Scientist: The target is a thioredoxin domain-containing protein from Pseudomonas, possibly just one domain of it: MTLQSVDASTFEAVVLKSSVPVIVLFSDESKKSSKNMTSSLETAAEDQGSKIKVVNKALDKSGPIEKNPAYDVQSAPTTLFFKNGKLERTIVGFYNYSDVFKAWVDELAKA

The starting binder is a nanobody, numbered sequentially rather than by an antibody scheme: QVQLQESGGGLVQAGGSLRLSCAASGNISRGVPLGWYRQAPGKEREFVAAIEYSGRPYYADSVKGRFTISRDNAKNTVYLQMNSLKPEDTAVYYCASLTGEYWGQGTQVTVSS

Computed backbone of the complex, before any changes:
Amino acid sequence: MTLQSVDASTFEAVVLKSSVPVIVLFSDESKKSSKNMTSSLETAAEDQGSKIKVVNKALDKSGPIEKNPAYDVQSAPTTLFFKNGKLERTIVGFYNYSDVFKAWVDELAKA
Amino acid sequence: QVQLQESGGGLVQAGGSLRLSCAASGNISRGVPLGWYRQAPGKEREFVAAIEYSGRPYYADSVKGRFTISRDNAKNTVYLQMNSLKPEDTAVYYCASLTGEYWGQGTQVTVSS
């Protein structure tokens, strides 16, 4: 499945005001590790179904979301977990959707 | 730059115990868990255990209740206490960062019946 995209103008509505937890991937299509993380998150979205929302944002290092000191997104892939509009976890780099990373996603998805 | 060095492997009888150590040198992000994988001859490498910088552990189902992972952040060292060892635990045990970026050379654990 293809992840929904967000940009700076839709971030608040789609991510911060979401009624379910949101996973945001900051991505760069030119990087293999970012493509691999996209695949892991597509698997996570499929596994969790409606319990979470998983979205993609193209990395803009100068963008207002990335530069926000609370998030400080400096590289792709970087993955942020949001719940009730609050940042719960920052994950830098690629992880397969298994073992520890799956446990992190399962924890986020719990009601 | 980053090196992971395992120690503590060896030969042990079934029911026995071993303690593996993994000394990390260099700069590994605190957000990246460290852990252990193992590989028996002719088998795929499999996850054993991992631990976050905070001390939160994770275990494969096959080792839960028998293995305990811990870490000493002052020494930058991770430990795997292996109790009630079985012949099927025989493998080369690798210390690794969970992004897959850094791996140790491996230490042999052999459990005889």
């Amino acid at each position: 499945m293809t992840l929904q995209s967000v940009d700076a103008s839709t971030f608040e509505a789609v991510v911060l005001k979401s009624s379910v937890p949101v996973i945001v991937l900051f991505s760069d299509e030119s990087k293999k590790s970012s493509k691999n993380m996209t695949s892991s998150l597509e698997t996570a979205a499929e596994d969790q179904g409606s319990k979470i929302k998983v979205v993609n944002k193209a990395l803009d290092k100068s963008g207002p979301i990335e530069k926000n000191p609370a998030y400080d997104v400096q590289s792709a892939p970087t993955t942020l977990f949001f719940k009730n509009g609050k940042l719960e976890r920052t994950i830098v780099g690629f992880y397969n959707y298994s073992d520890v990373f799956k446990a992190w996603v399962d924890e986020l998805a719990k009601a | 730059q980053v090196q992971l060095q395992e120690s503590g492997g060896g030969l042990v009888q079934a029911g026995g115990s071993l303690r593996l150590s993994c000394a990390a040198s260099g700069n590994i992000s605190r957000g990246v868990p460290l852990g252990w994988y193992r590989q028996a001859p002719g088998k795929e490498r499999e996850f054993v255990a991992a631990i976050e910088y905070s001390g939160r552990p994770y275990y494969a189902d096959s080792v839960k209740g028998r293995f305990t992972i811990s870490r000493d952040n002052a020494k930058n060292t991770v430990y795997l206490q292996m109790n009630s060892l079985k012949p099927e635990d025989t493998a080369v045990y690798y210390c690794a960062s969970l992004t897959g970026e850094y791996w140790g050379q491996g230490t042999q654990v052999t459990v005889s019946s």

Where does it sit?

Colleague: Across the target's strand residue Arg89, a loop bearing Tyr95 and Asp99, and a helix bearing Val100, Ala103, Trp104 and Glu107. All structures and binding changes here are computed, with no measurement to confirm them. Each trial mutates the best binder so far, the reference.

Scientist: What does Tyr58Ile + Leu98Ala do? In CDR2, Tyr58 lies against the target's Val100 and Ala103 and hydrogen-bonds to Trp104. In CDR3, Leu98 touches Val100.

Colleague: The pair ranks better and becomes the reference. Both residues keep their nonpolar contacts, though the hydrogen bond goes and the binder's Pro33 leaves the target's Tyr95. Smaller side chains may fit more easily around Val100.

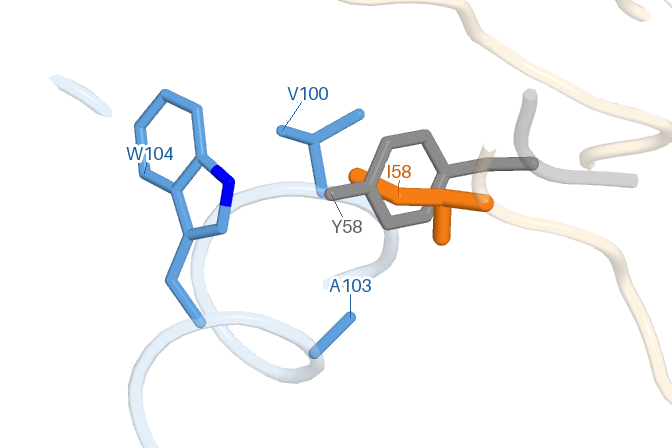
Tyr58Ile near the target's Val100, Ala103 and Trp104, with old side chains gray, new ones orange and target residues blue. Dashes in these pictures mark polar contacts in a single prediction; the description keeps to bonds found in a majority of the models.

Scientist: And Pro33Val + Glu52Met? Pro33, in CDR1, rests on the target's Trp104. Glu52, in CDR2, salt-bridges to Arg89 and both packs against and hydrogen-bonds to Trp104.

Colleague: That ranks far worse, with no reliable pose. Methionine cannot form the salt bridge, a plausible cause, though losing proline's rigidity could also matter.

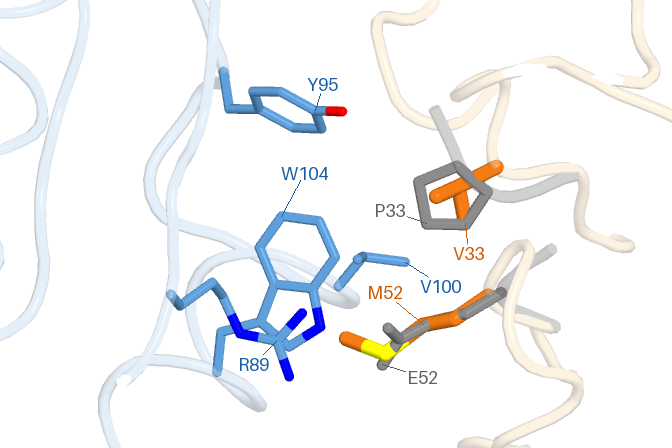
Glu52Met and Pro33Val laid onto the earlier pose, with the target's Arg89, Tyr95, Val100 and Trp104.

Scientist: What about Gly31Ala + Val32Thr + Glu52Pro? In CDR1, Gly31 grazes the target's Tyr95 and Trp104, and Val32 grazes Tyr95. Glu52 holds Arg89 and Trp104.

Colleague: It is computed to be strongly unfavorable, and the binder's placement is uncertain. Proline removes the carboxylate and may distort CDR2, but the CDR1 changes could contribute.

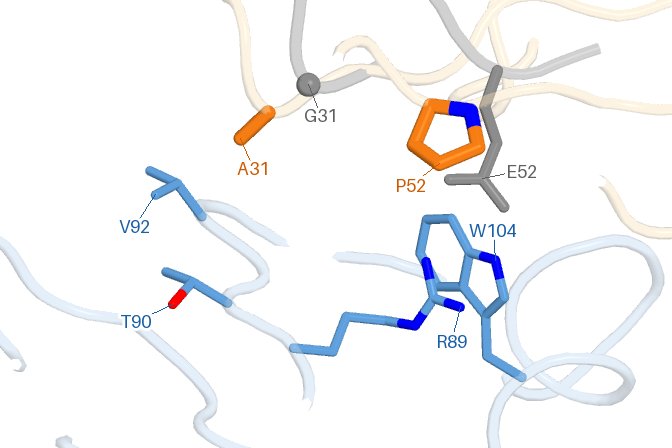
Glu52Pro and Gly31Ala near the target's Arg89, Thr90, Val92 and Trp104.

Scientist: Take Pro33Ile + Ile58Thr + Ala98Leu. The old residues touch the target's helix: Pro33 at Trp104, Ile58 at Val100 and Ala103, Ala98 at Val100.

Colleague: The variant ranks much worse, and the pose shifts. Ile33 still meets Trp104, Thr58 hydrogen-bonds to it but loses Ala103, and Leu98 moves to Tyr95 and Trp104. CDR1 gains the target's Val92, while the binder's Glu52 loses Trp104 and its Phe47 loses Asp99. Extra bulk may push the binder out of position.

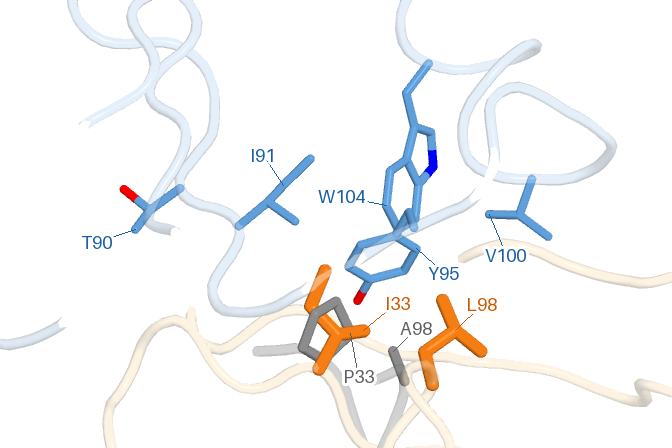
Pro33Ile and Ala98Leu, the old binder laid onto the new pose, with the target's Thr90, Ile91, Tyr95, Val100 and Trp104.

Scientist: How does Pro33Val + Glu52Asp + Arg56Asp fare? Pro33 and Glu52 share the target's Trp104, and Glu52 pairs with Arg89. Arg56, in CDR2, pairs with Glu107 but lies near the similarly charged Arg89.

Colleague: It ranks far worse. Val33 keeps Trp104 and Asp56 forms a salt bridge with Arg89, but Asp52 hardly reaches Arg89 and loses Trp104. The Glu107 pairing goes too, and the binder's Ile58 trades Val100 for Trp104. Aspartate may be too short at 52.

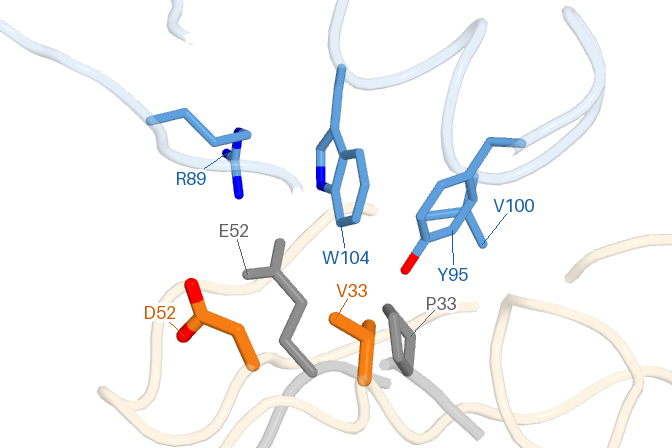
Pro33Val and Glu52Asp near the target's Arg89, Tyr95, Val100 and Trp104.

Scientist: And Ile58Glu alone, where isoleucine covers the target's Val100 and Ala103?

Colleague: The computed effect is strongly unfavorable, leaving no dependable pose. A carboxylate probably pays heavily to shed water against that nonpolar patch, and the target's Glu107 may repel it.

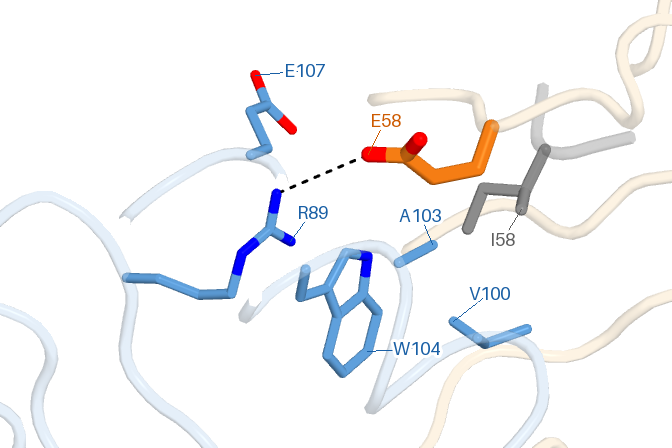
Ile58Glu near the target's Arg89, Val100, Ala103, Trp104 and Glu107.

Scientist: What of Val32Met + Arg56Asn + Thr99Arg? Val32 brushes the target's Tyr95, Arg56 pairs with Glu107, and CDR3's Thr99 leans on Tyr95.

Colleague: Together they rank much worse. Met32 finds no lasting contact, Asn56 only skims Arg89, and Arg99 stays on Tyr95. Elsewhere, the binder's Tyr37 gains the target's Asp99, but Glu52 loses Trp104 and Ile58 slips from Val100 to Trp104. The longer side chains may disturb the fit.

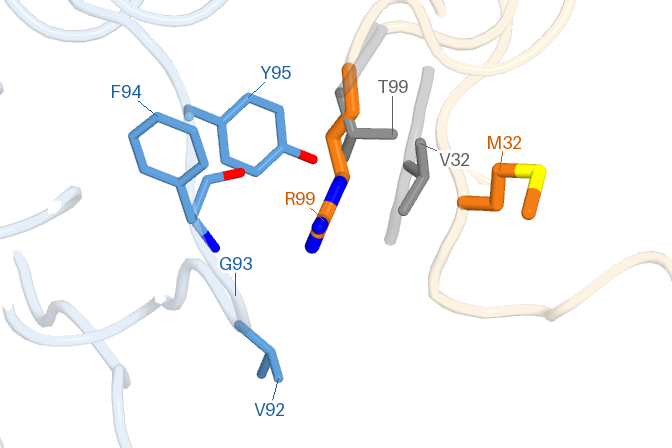
Thr99Arg and Val32Met near the target's Val92, Gly93, Phe94 and Tyr95.

Scientist: Consider Gly31Glu + Thr99Ser. Gly31 lightly touches the target's Tyr95 and Trp104, while Thr99 packs against Tyr95.

Colleague: This ranks worse. Glu31 adds only a faint contact with the target's Thr90, and Ser99 remains on Tyr95. An unpartnered charge or a lost methyl group could be responsible.

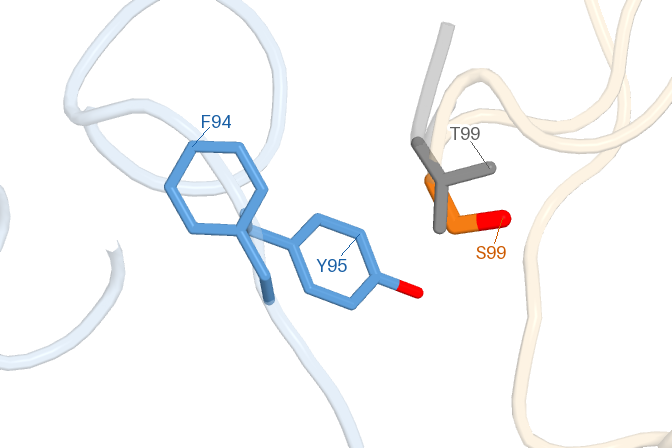
Thr99Ser beside the target's Phe94 and Tyr95.

Scientist: What happens with Thr99Asn, at that same contact with the target's Tyr95?

Colleague: It is computed to be favorable and joins the reference. Asn99 also packs against Tyr95, so the contacts don't explain the gain.

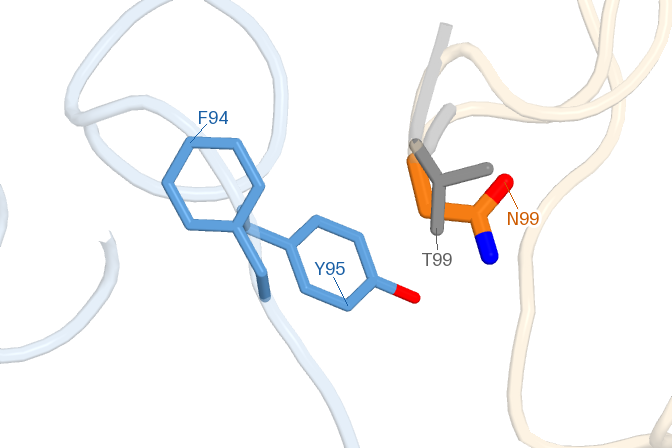
Thr99Asn beside the target's Phe94 and Tyr95.

Scientist: And Gly31Tyr + Glu52Phe + Ala98Leu? Gly31 skims the target's Tyr95 and Trp104, Glu52 holds Arg89 and Trp104, and Ala98 meets Val100.

Colleague: The combination ranks far worse and has no credible pose. All three add bulk and the salt bridge becomes impossible, so crowding or lost charge could explain it.

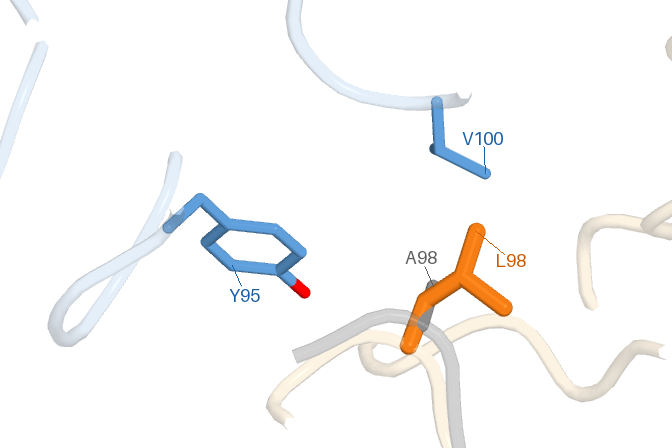
Ala98Leu laid onto the earlier pose, with the target's Tyr95 and Val100.

Scientist: How about Glu52Asp + Ile58Leu? Glu52 spans the target's Arg89 and Trp104, and Ile58 covers Val100 and Ala103.

Colleague: That is computed to be very unfavorable, without a trustworthy pose. Charge and nonpolar character are both preserved, which suggests that reach or shape matters in at least one position.

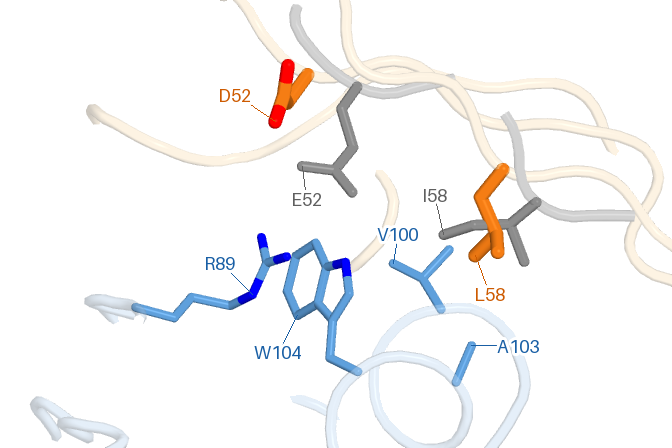
Ile58Leu and Glu52Asp near the target's Arg89, Val100, Ala103 and Trp104.

Scientist: What about Arg56Lys + Ile58Tyr? Arg56 pairs with the target's Glu107 near Arg89, and Ile58 sits on Val100 and Ala103.

Colleague: It ranks about the same, so the reference stands. Lys56 reproduces arginine's charge interactions, while Tyr58 covers the same patch and adds packing and a hydrogen bond with Trp104. Tyrosine seems acceptable here, hinting that the first trial's gain owes something to Ala98, although Lys56 clouds the comparison.

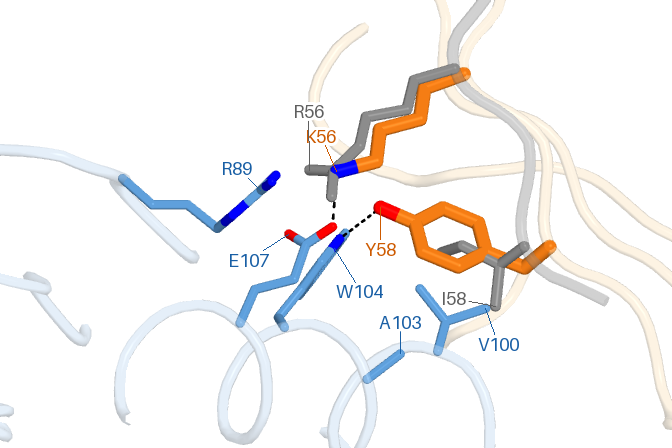
Ile58Tyr and Arg56Lys near the target's Arg89, Val100, Ala103, Trp104 and Glu107.

Scientist: Take Val32Ile + Ala98Gly + Gly100His. Val32 brushes the target's Tyr95, Ala98 touches its Val100, and CDR3's Gly100 has no stable partner.

Colleague: This ranks better, and all three carry forward. Ile32 still brushes Tyr95, and Gly98 only grazes Tyr95, Asp99 and Val100. His100 now hydrogen-bonds to the target's Asp99, as does the binder's framework Tyr37, which also packs against it. Glycine may make room for these bonds, but no mutation can be credited alone.

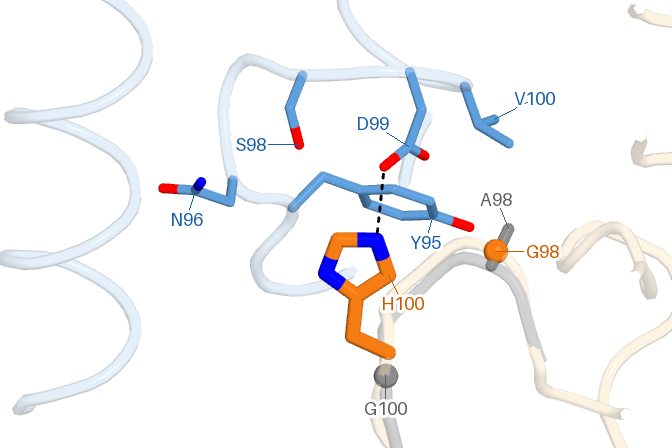
Ala98Gly and Gly100His near the target's Tyr95, Asn96, Ser98, Asp99 and Val100.

Scientist: And Arg56Asn by itself? In this reference, Arg56 remains near the target's Arg89 but no longer pairs with Glu107.

Colleague: The ranking is essentially unchanged, and the reference keeps arginine. Asn56 makes no persistent contact. Removing the nearby positive charge brings no evident gain, so this position seems to contribute little now.

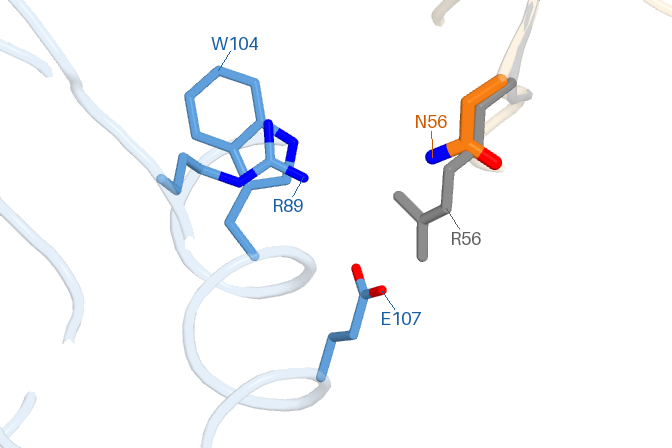
Arg56Asn near the target's Arg89, Trp104 and Glu107.

Scientist: What does Ile58Val + Gly98Ala do? Ile58 covers the target's Val100 and Ala103, while Gly98 skims Tyr95, Asp99 and Val100.

Colleague: The pair is computed to be unfavorable. Val58 keeps Ala103 but loses Val100, which Ala98 now packs against. Valine may be too short, or alanine's methyl may crowd the site.

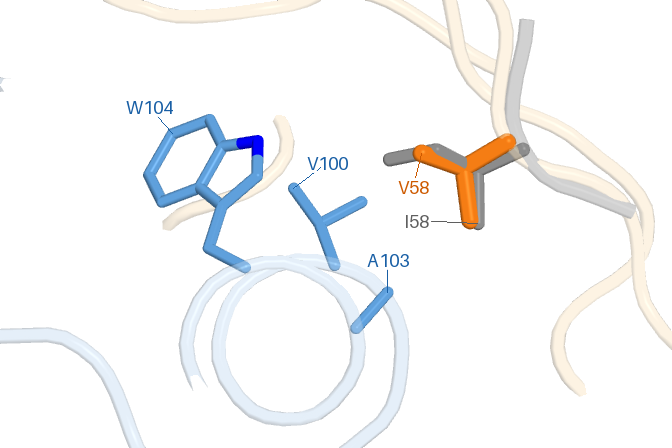
Ile58Val near the target's Val100, Ala103 and Trp104.

Scientist: And Arg56Tyr + Asn99Met + His100Tyr? Arg56 lies near the target's Arg89, Asn99 rests on Tyr95, and His100 hydrogen-bonds to Asp99.

Colleague: It ranks far worse, and no convincing pose emerges. Larger side chains at 99 and 100 may fit poorly against the target's loop, though Tyr56 could share the blame.

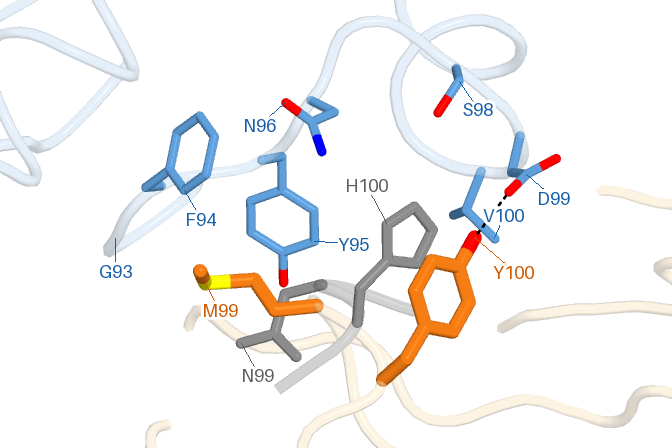
Asn99Met and His100Tyr near the target's Gly93, Phe94, Tyr95, Asn96, Ser98, Asp99 and Val100.

Scientist: Which design comes out best overall?

Colleague: The one carrying Val32Ile + Tyr58Ile + Leu98Gly + Thr99Asn + Gly100His. It ranks far better than the start, with a confidently predicted interface: QVQLQESGGGLVQAGGSLRLSCAASGNISRGIPLGWYRQAPGKEREFVAAIEYSGRPIYADSVKGRFTISRDNAKNTVYLQMNSLKPEDTAVYYCASGNHEYWGQGTQVTVSS

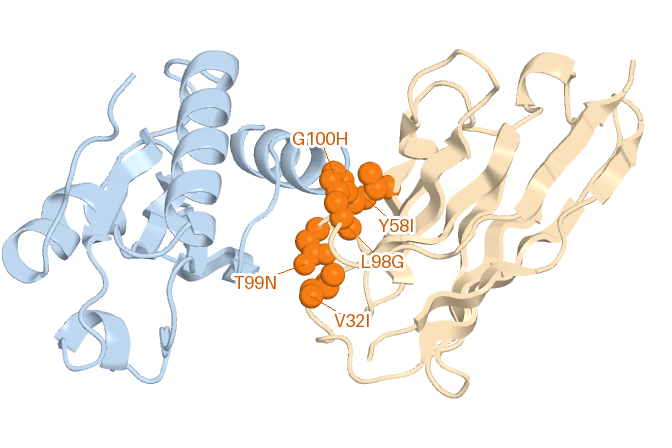
The final complex, with the target pale blue, the binder pale orange and side chains that differ from the start as orange spheres.

Scientist: So what does this target want from a binder?

Colleague: The predictions favor glutamate at binder position 52, reaching both Arg89 and Trp104 on the target, and Pro33 against Val100 and Trp104. Every variant replacing either ranks far worse, though always with other mutations present. Position 58 suits isoleucine, or perhaps tyrosine, over Val100 and Ala103, with the binder's Phe47 also covering Val100.

Along the target's loop, they favor a very small residue at binder position 98, asparagine at 99 against Tyr95, and hydrogen-bond donors, His100 and Tyr37, facing the target's Asp99. Position 56 tolerates asparagine and apparently lysine. The predictions argue against glutamate at 58 and, less directly, against bulk at 31 or 98 and shortening or neutralizing Glu52.